Mutating a minibinder against a bacterial copper(I)-binding protein

The target is a bacterial copper(I)-binding protein.

Target sequence: MKKVKQALLAISLLLTGCAVASAEDVKAGDLVISQAWSRATPGGAKVAGGYLTIENKGTAADRLVSVSADIAGKAEVHEMAMDNGVMKMRPLDKGLVIDPGKTVKLAPGGNHLMLQELKGPFKQGDKVPVTLQFEKAGKVAVSLDVQAVGAQAPGDGGQMMQKMHDHSGMKM

Starting binder sequence: MDRDEIIELIEEVVEEEGAIDDDEDIEDVLDRVFRKAVRRLKREHPHYSPSYFEYFLHEFLNEIVEEIKRFRRRRR

Folding the sequences together gives this model.
């Protein structure tokens, strides 16, 4: 009976401590914005990427025209592409169209938010507020969940950074 | 920006910076390598914005970490 009581207490403690404060879907008119995230920055970095998914459940197209964030002096919507081993990146001057019934994903190696002139570093676990400006939906506030350095997807626990962290934590 | 050029630059900068203190935390070496790589790309490609170099290098953060580890293994 003692082992069962201790096990129940430990299970209850673990379950109680597993409250997840993660980014929720943001609904704005016909748009659903989800999986908003960023990467932690190396020390002294002045740039960070922002990533998210936009679903248009409506019958008319919308357009992401601009982005802003208080922690960034400048923010833009960009695309990145690979062409014959050459990486190219440019601002989307005409914005990013989300056609009716379509989903557009901003991710590393593709379309992204480019936050420039950062006023401070991004650390894993931070929440970074940004404001998206859509032609039809208007201003939409979202929060980027900051993942580990080198993360490739939301909820990517930074498998490489966790291994680095473990080694660093074992030193002097 | 040529992917192979960035990889070669990473290898060069890690060789220059990774040998200074083998006991240093990898995160501190990464920060130093990243800053030096940005400065070198800016010097070699003055027509590009430094913000673009930083964003390009973010695609290589895992590769920088692995190169630091490889360099330390070779120095033993």
């Amino acid at each position: 009976m003692k082992k069962v009581k201790q096990a129940l207490l430990a299970i209850s403690l673990l379950l109680t401590g597993c409250a997840v404060a993660s980014a929720e879907d943001v609904k704005a008119g016909d748009l659903v914005i989800s999986q908003a995230w960023s990467r932690a920055t190396p020390g002294g970095a002045k740039v960070a990427g922002g990533y998210l998914t936009i679903e248009n459940k409506g019958t008319a197209a919308d357009r992401l025209v601009s982005v802003s964030a208080d922690i960034a002096g400048k923010a833009e919507v960009h695309e990145m592409a690979m062409d014959n081993g050459v990486m190219k990146m440019r601002p989307l001057d005409k914005g990013l169209v989300i056609d009716p019934g379509k989903t557009v994903k901003l991710a590393p190696g593709g379309n992204h938010l480019m936050l420039q002139e950062l006023k401070g570093p991004f650390k894993q676990g931070d929440k970074v507020p940004v404001t998206l400006q859509f032609e039809k939906a208007g201003k939409v506030a979202v929060s980027l969940d900051v993942q580990a350095v080198g993360a490739q997807a939301p909820g990517d626990g930074g498998q490489m950074m966790q291994k680095m962290h473990d080694h660093s934590g074992m030193k002097m | 920006m040529d992917r192979d050029e960035i990889i070669e630059l990473i290898e060069e900068v890690v060789e220059e910076e990774g040998a200074i203190d083998d006991d240093e935390d990898i995160e501190d070496v990464l920060d130093r390598v990243f800053r030096k790589a940005v400065r070198r790309l800016k010097r070699e490609h003055p027509h590009y914005s430094p913000s673009y170099f930083e964003y390009f290098l973010h695609e290589f953060l895992n590769e920088i970490v692995e190169e630091i580890k490889r360099f330390r293994r070779r120095r033993r």

Every structure and binding effect described here is computed, not measured.

The first design changes the starting binder, our initial template, by M1F and N62T, and is predicted to bind more weakly. The binder's first residue loses its backbone hydrogen bond with target Met87. In helix 3, Thr62 only grazes target Gly150, whose backbone Asn62 had hydrogen-bonded, and the binder shifts. Either loss could matter.

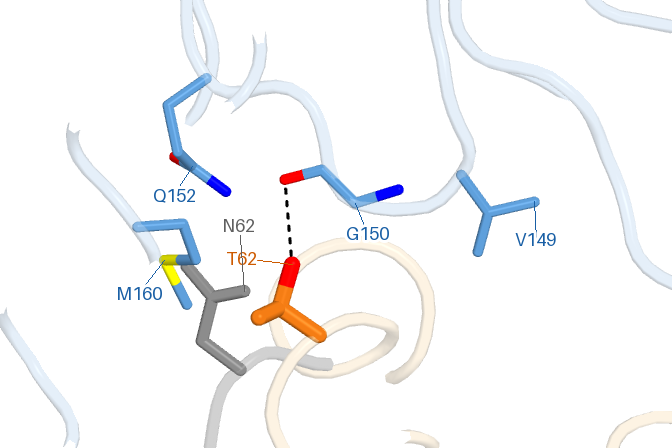
N62T near target Val149, Gly150 and Gln152, with the old side chain gray, the new one orange and target residues blue. Throughout, dashed lines are the polar contacts of just the one model drawn; the text follows the consensus of the predictions, so the two can differ.

Next, D25N and Y55H leave predicted binding about the same, and neither is kept. Loop position 25 makes no lasting contact. In helix 3, the smaller His55 gives up tyrosine's hydrogen bond to target Tyr51 and part of its packing. The binder shifts, and new contacts from its His58 to target Ala48 and Gly49 may compensate.

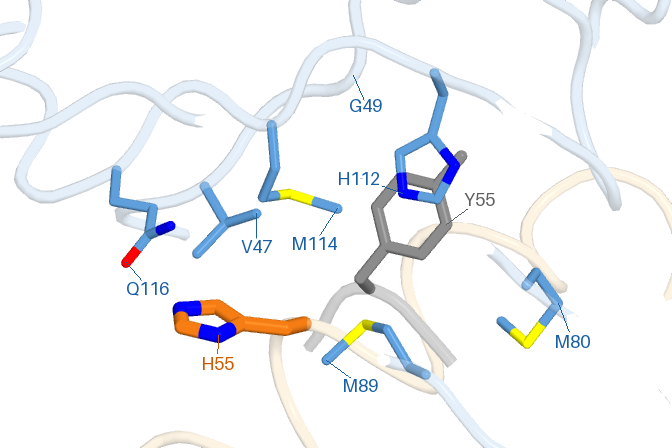
Y55H among target Val47, Met89, Met114 and Gln116.

With E27N and E59R, the predicted effect is strongly negative. Binder Glu27 in helix 2 has no steady partner, whereas Glu59 in helix 3 forms a salt bridge with target Arg39. Facing one arginine with another plausibly causes repulsion, but the complex is too uncertain to show this.

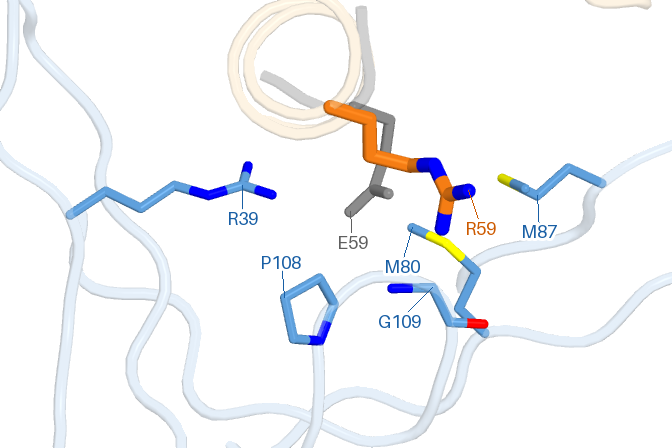
E59R beside target Arg39, Met80 and Met87.

The design carrying D23Q and Y55M is a better predicted binder and becomes the template. Loop position 23 has no stable contact either way, making Y55M the likelier cause. Met55 lacks the hydrogen bond to target Tyr51 but still lies against target Val47, Gly49, Met89, His112 and Met114. A flexible, nonpolar chain may fit this methionine-rich patch better than a rigid ring.

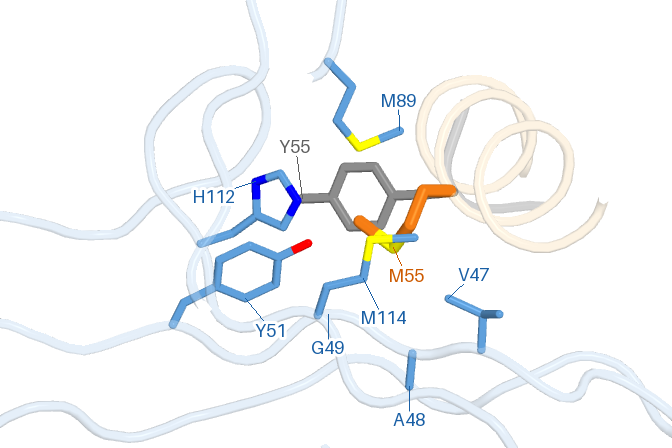
Y55M among target Val47, Tyr51, Met89 and Met114.

Combining Y52H, L61Y and E66F in helix 3 is computed to be unfavorable. His52 still meets target Met89 but lacks tyrosine's contacts with target His78 and Met114. Tyr61 adds a contact with target Gly150, and Phe66 reaches target His165. These gains may fail to repay the lost packing, and the template stays.

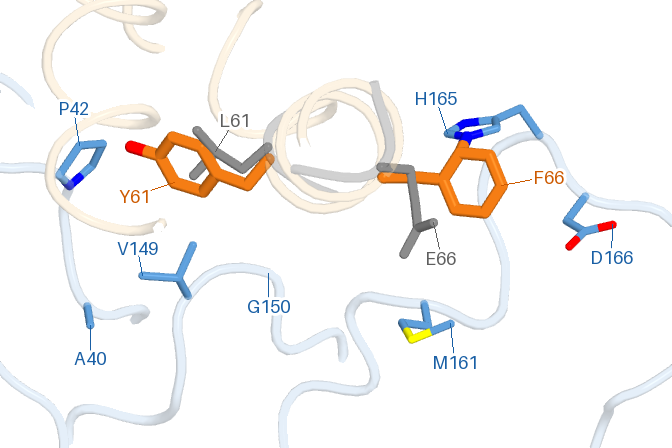
L61Y and E66F near target Pro42, Val149, Gly150 and His165.

I6M, E59M and F60Y together give a poorer predicted binder. Met59 retains packing against target Met80, Met87 and Pro108 but cannot form the salt bridge to target Arg39. Met6 in helix 1 loses a faint contact with target Met87, which Tyr60 still touches. Losing the charge pair may be costly in this template, though the mutations cannot be separated.

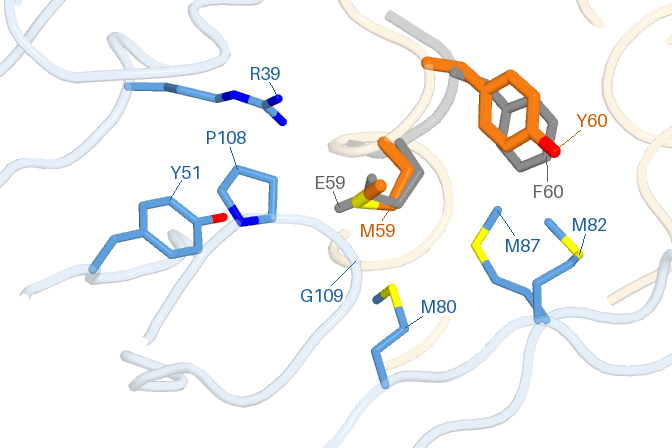
E59M and F60Y beside target Arg39, Met80, Met87 and Pro108.

The predicted effect of D25Q, L61I and N62S is neutral, so the template is unchanged. Gln25 has no steady partner. Ile61 keeps target Val149 and exchanges target Pro42 for Gly150, while the short Ser62 loses the hydrogen bond to that glycine. The bond therefore seems dispensable, at least in this combination.

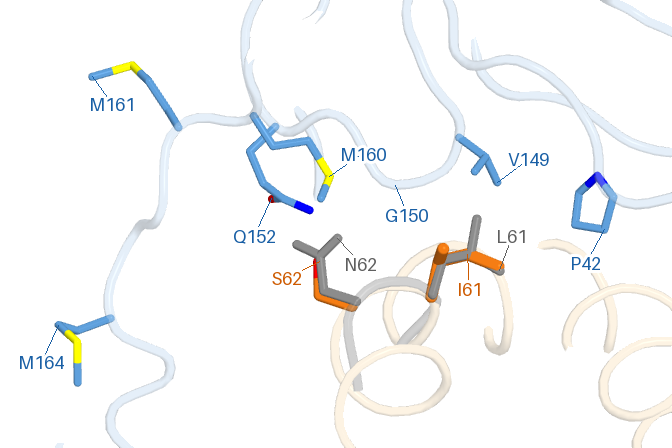
L61I and N62S near target Pro42, Val149, Gly150 and Gln152.

A design with E54A and F60V is predicted to bind far more weakly. In helix 3, Glu54 lies along target Ala45, Lys46 and Val47 and hydrogen-bonds to the backbone of the latter two, whereas alanine merely brushes the valine. Val60 loses the contact that phenylalanine made with target Met87. Both replacements are probably too short for their partners.

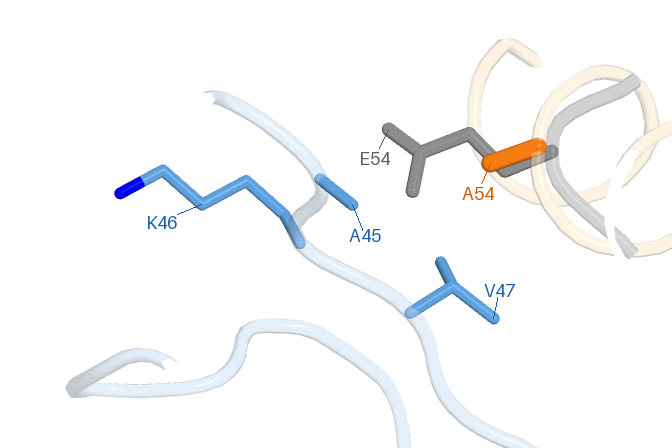
E54A beside target Ala45, Lys46 and Val47.

For D31S and H58D, the predicted effect is positive, and both enter the template. Ser31 in helix 2 preserves aspartate's hydrogen bond to the backbone of target Gly43. Asp58 in helix 3 gives up histidine's contacts with target Thr41 and Val47, but adds a salt bridge to its existing backbone hydrogen bond with target Arg39. That charge pairing is a plausible source of the gain.

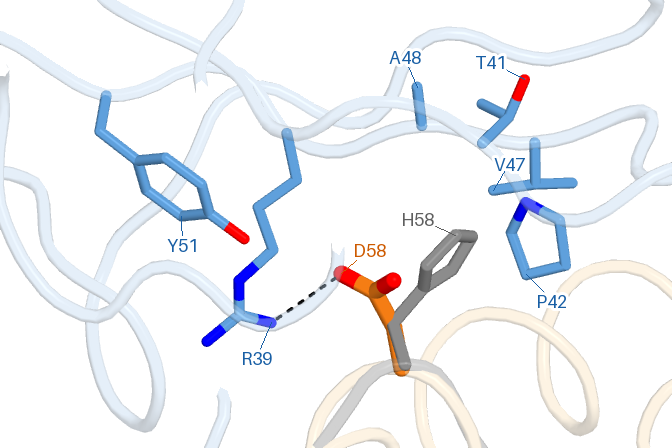
H58D near target Arg39, Thr41 and Val47.

R3K, E54D and M55N make a much poorer predicted binder. Lys3 in helix 1 loses a backbone hydrogen bond with target Gly85. Asp54, one carbon shorter than glutamate, no longer bonds to the backbone of target Lys46 and Val47, suggesting that charge cannot replace reach. Asn55 gains a hydrogen bond to target Gln116 but puts a polar amide on a largely nonpolar patch.

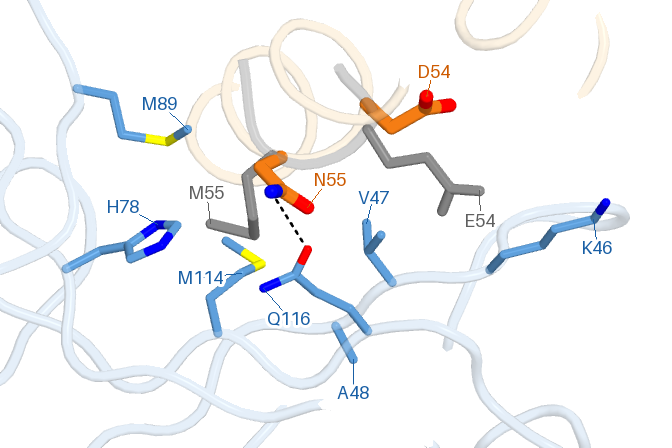
M55N and E54D among target Lys46, Val47, Met89 and Gln116.

With I6V, L30A and E59S, the binder is predicted to bind more tightly, and this design becomes the template. It settles differently: Val6 and Arg3 rest against target Met87, and Glu27 meets target Val149, which Ala30 in helix 2 only skims. Ser59 gives up the salt bridge and hydrogen-bonds to target Arg39 through its backbone. Charge at 59 is thus not essential here. A small residue may permit a repositioning that methionine or arginine would not, although those were tried before Asp58 was present.

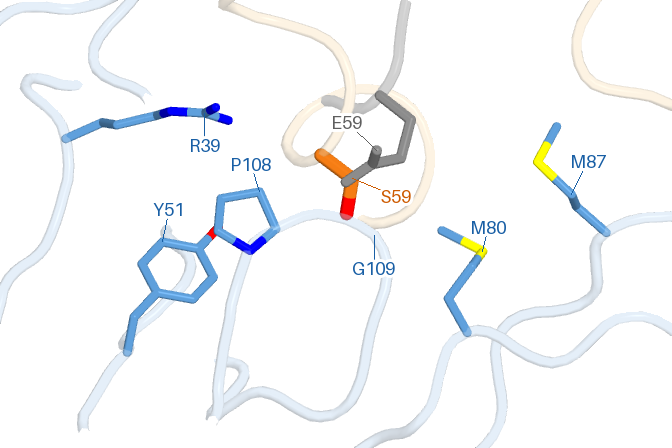
E59S near target Arg39, Met80, Met87 and Pro108.

The pair E54Q and F60Q is computed to be highly unfavorable. Gln54 hydrogen-bonds to the backbone of target Lys46 and Val47, so those bonds alone are not enough. Gln60 makes only glancing contact with target Met87, and binder Met55 loses target His78 and Gln116. Either the missing charge at 54 or the reduced packing could be responsible.

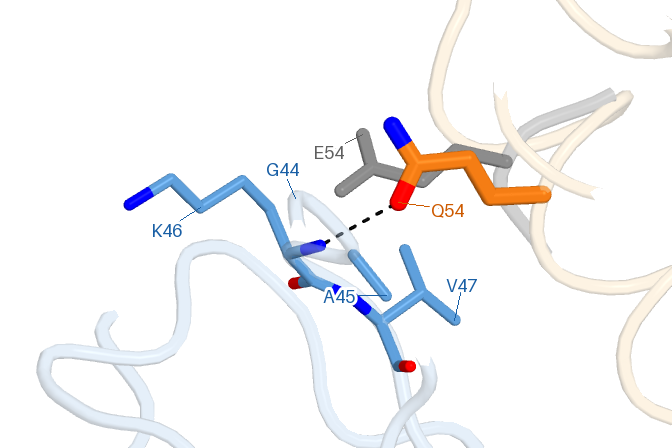
E54Q beside target Ala45, Lys46 and Val47.

E24I and K69R produce essentially no change in predicted binding and are not carried forward. Neither loop position 24 nor position 69 in helix 3 holds a steady contact before or after, which fits the neutral result.

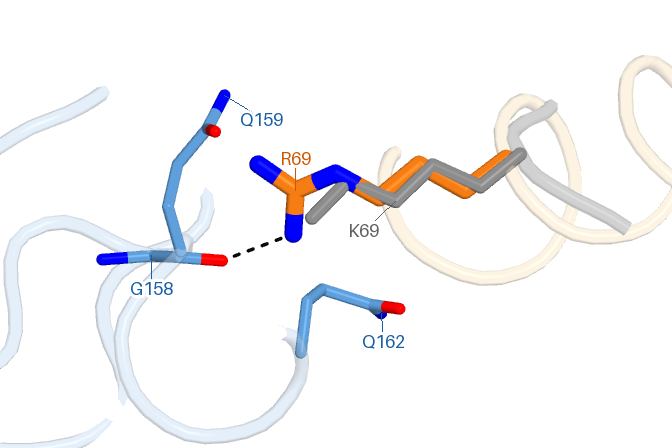
K69R with target Gly158, Gln159 and Gln162.

Introducing E54K and L61K has a large negative predicted effect. No reliable arrangement of the complex emerges, so any explanation rests on the template. Lysine cannot accept hydrogen bonds from the target backbone as Glu54 can. At 61, it would bring a positive charge to where leucine lies against target Arg39, Pro42 and Val149.

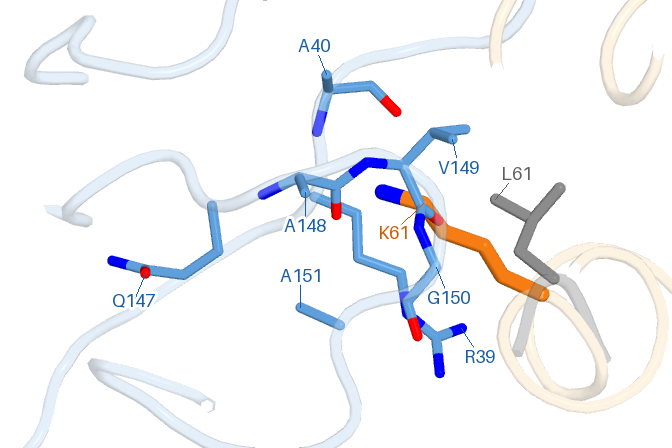
L61K, laid onto the template's pose, near target Arg39, Val149 and Gly150.

The design with S31D, M55Y and N62K is predicted to bind much more weakly. Its placement on the target is uncertain, so contacts cannot settle the cause. Asp31 and Tyr55 were both accommodated in the starting binder, which casts suspicion on the long, charged Lys62 near target Gly150. Alternatively, tyrosine may no longer fit the repositioned interface.

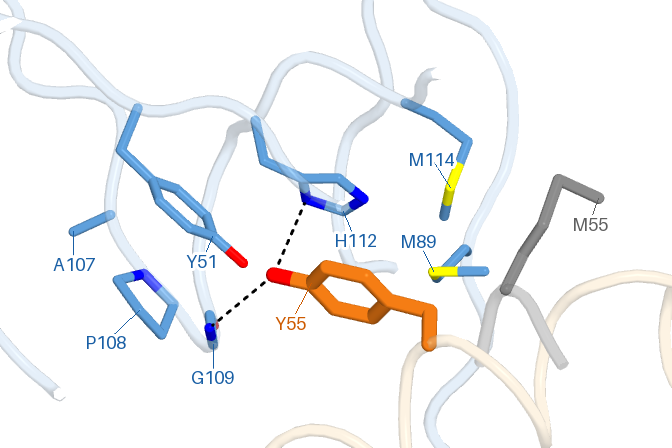
M55Y among target Tyr51, Met89, His112 and Met114.

I7H, E11L and N62H yield a far poorer predicted binder. Positions 7 and 11 in helix 1 make no lasting target contact. His62 keeps the hydrogen bond to target Gly150 and adds one to target Gln152, but the binder shifts, separating its Val6 from target Met87 and its Met55 from target His78 and Gln116. The local gain may cost packing elsewhere, or the helix 1 mutations may disturb the fold.

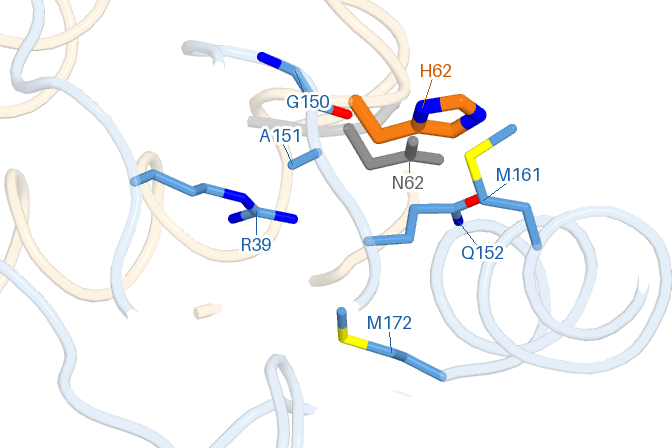
N62H near target Gly150, Ala151 and Gln152.

The best design overall carries I6V, D23Q, L30A, D31S, Y55M, H58D and E59S. It is a far better predicted binder than the start, and its interface is modelled with confidence.

Its sequence is: MDRDEVIELIEEVVEEEGAIDDQEDIEDVASRVFRKAVRRLKREHPHYSPSYFEMFLDSFLNEIVEEIKRFRRRRR

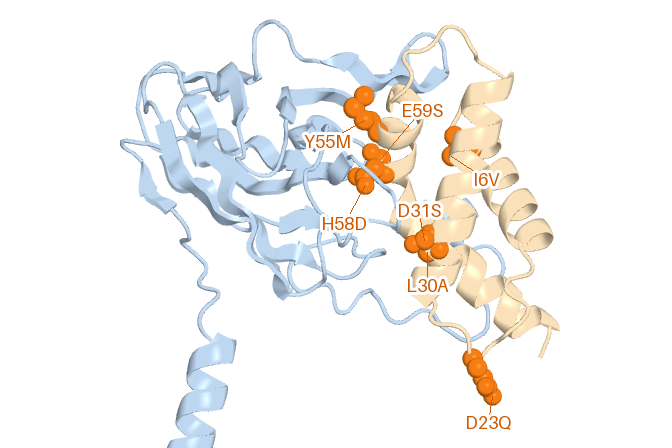
The final complex, with the target pale blue, the binder pale orange and side chains that differ from the start as orange spheres.

The predictions favor an interface carried by binder helix 3, although each preference is inferred from mutations made in groups. They favor glutamate at 54, reaching the target backbone at Lys46, and flexible, nonpolar methionine at 55, against target Val47, Met89 and Met114. Aromatic Tyr52, Phe56 and Phe60 cover the target's Met80, Met87 and Met89, with support from binder Val6. Near target Arg39, aspartate at 58 with a small serine at 59 fares best. Position 61 suits an aliphatic side chain against target Val149, and 62 suits asparagine beside target Gly150, with serine apparently tolerated.

The predictions disfavor shortening Glu54 or removing its charge, placing polar amides at 55 or 60, shrinking Phe60, and putting positive charge at 54, 59, 61 or 62. They also caution against trading nonpolar packing for an extra hydrogen bond.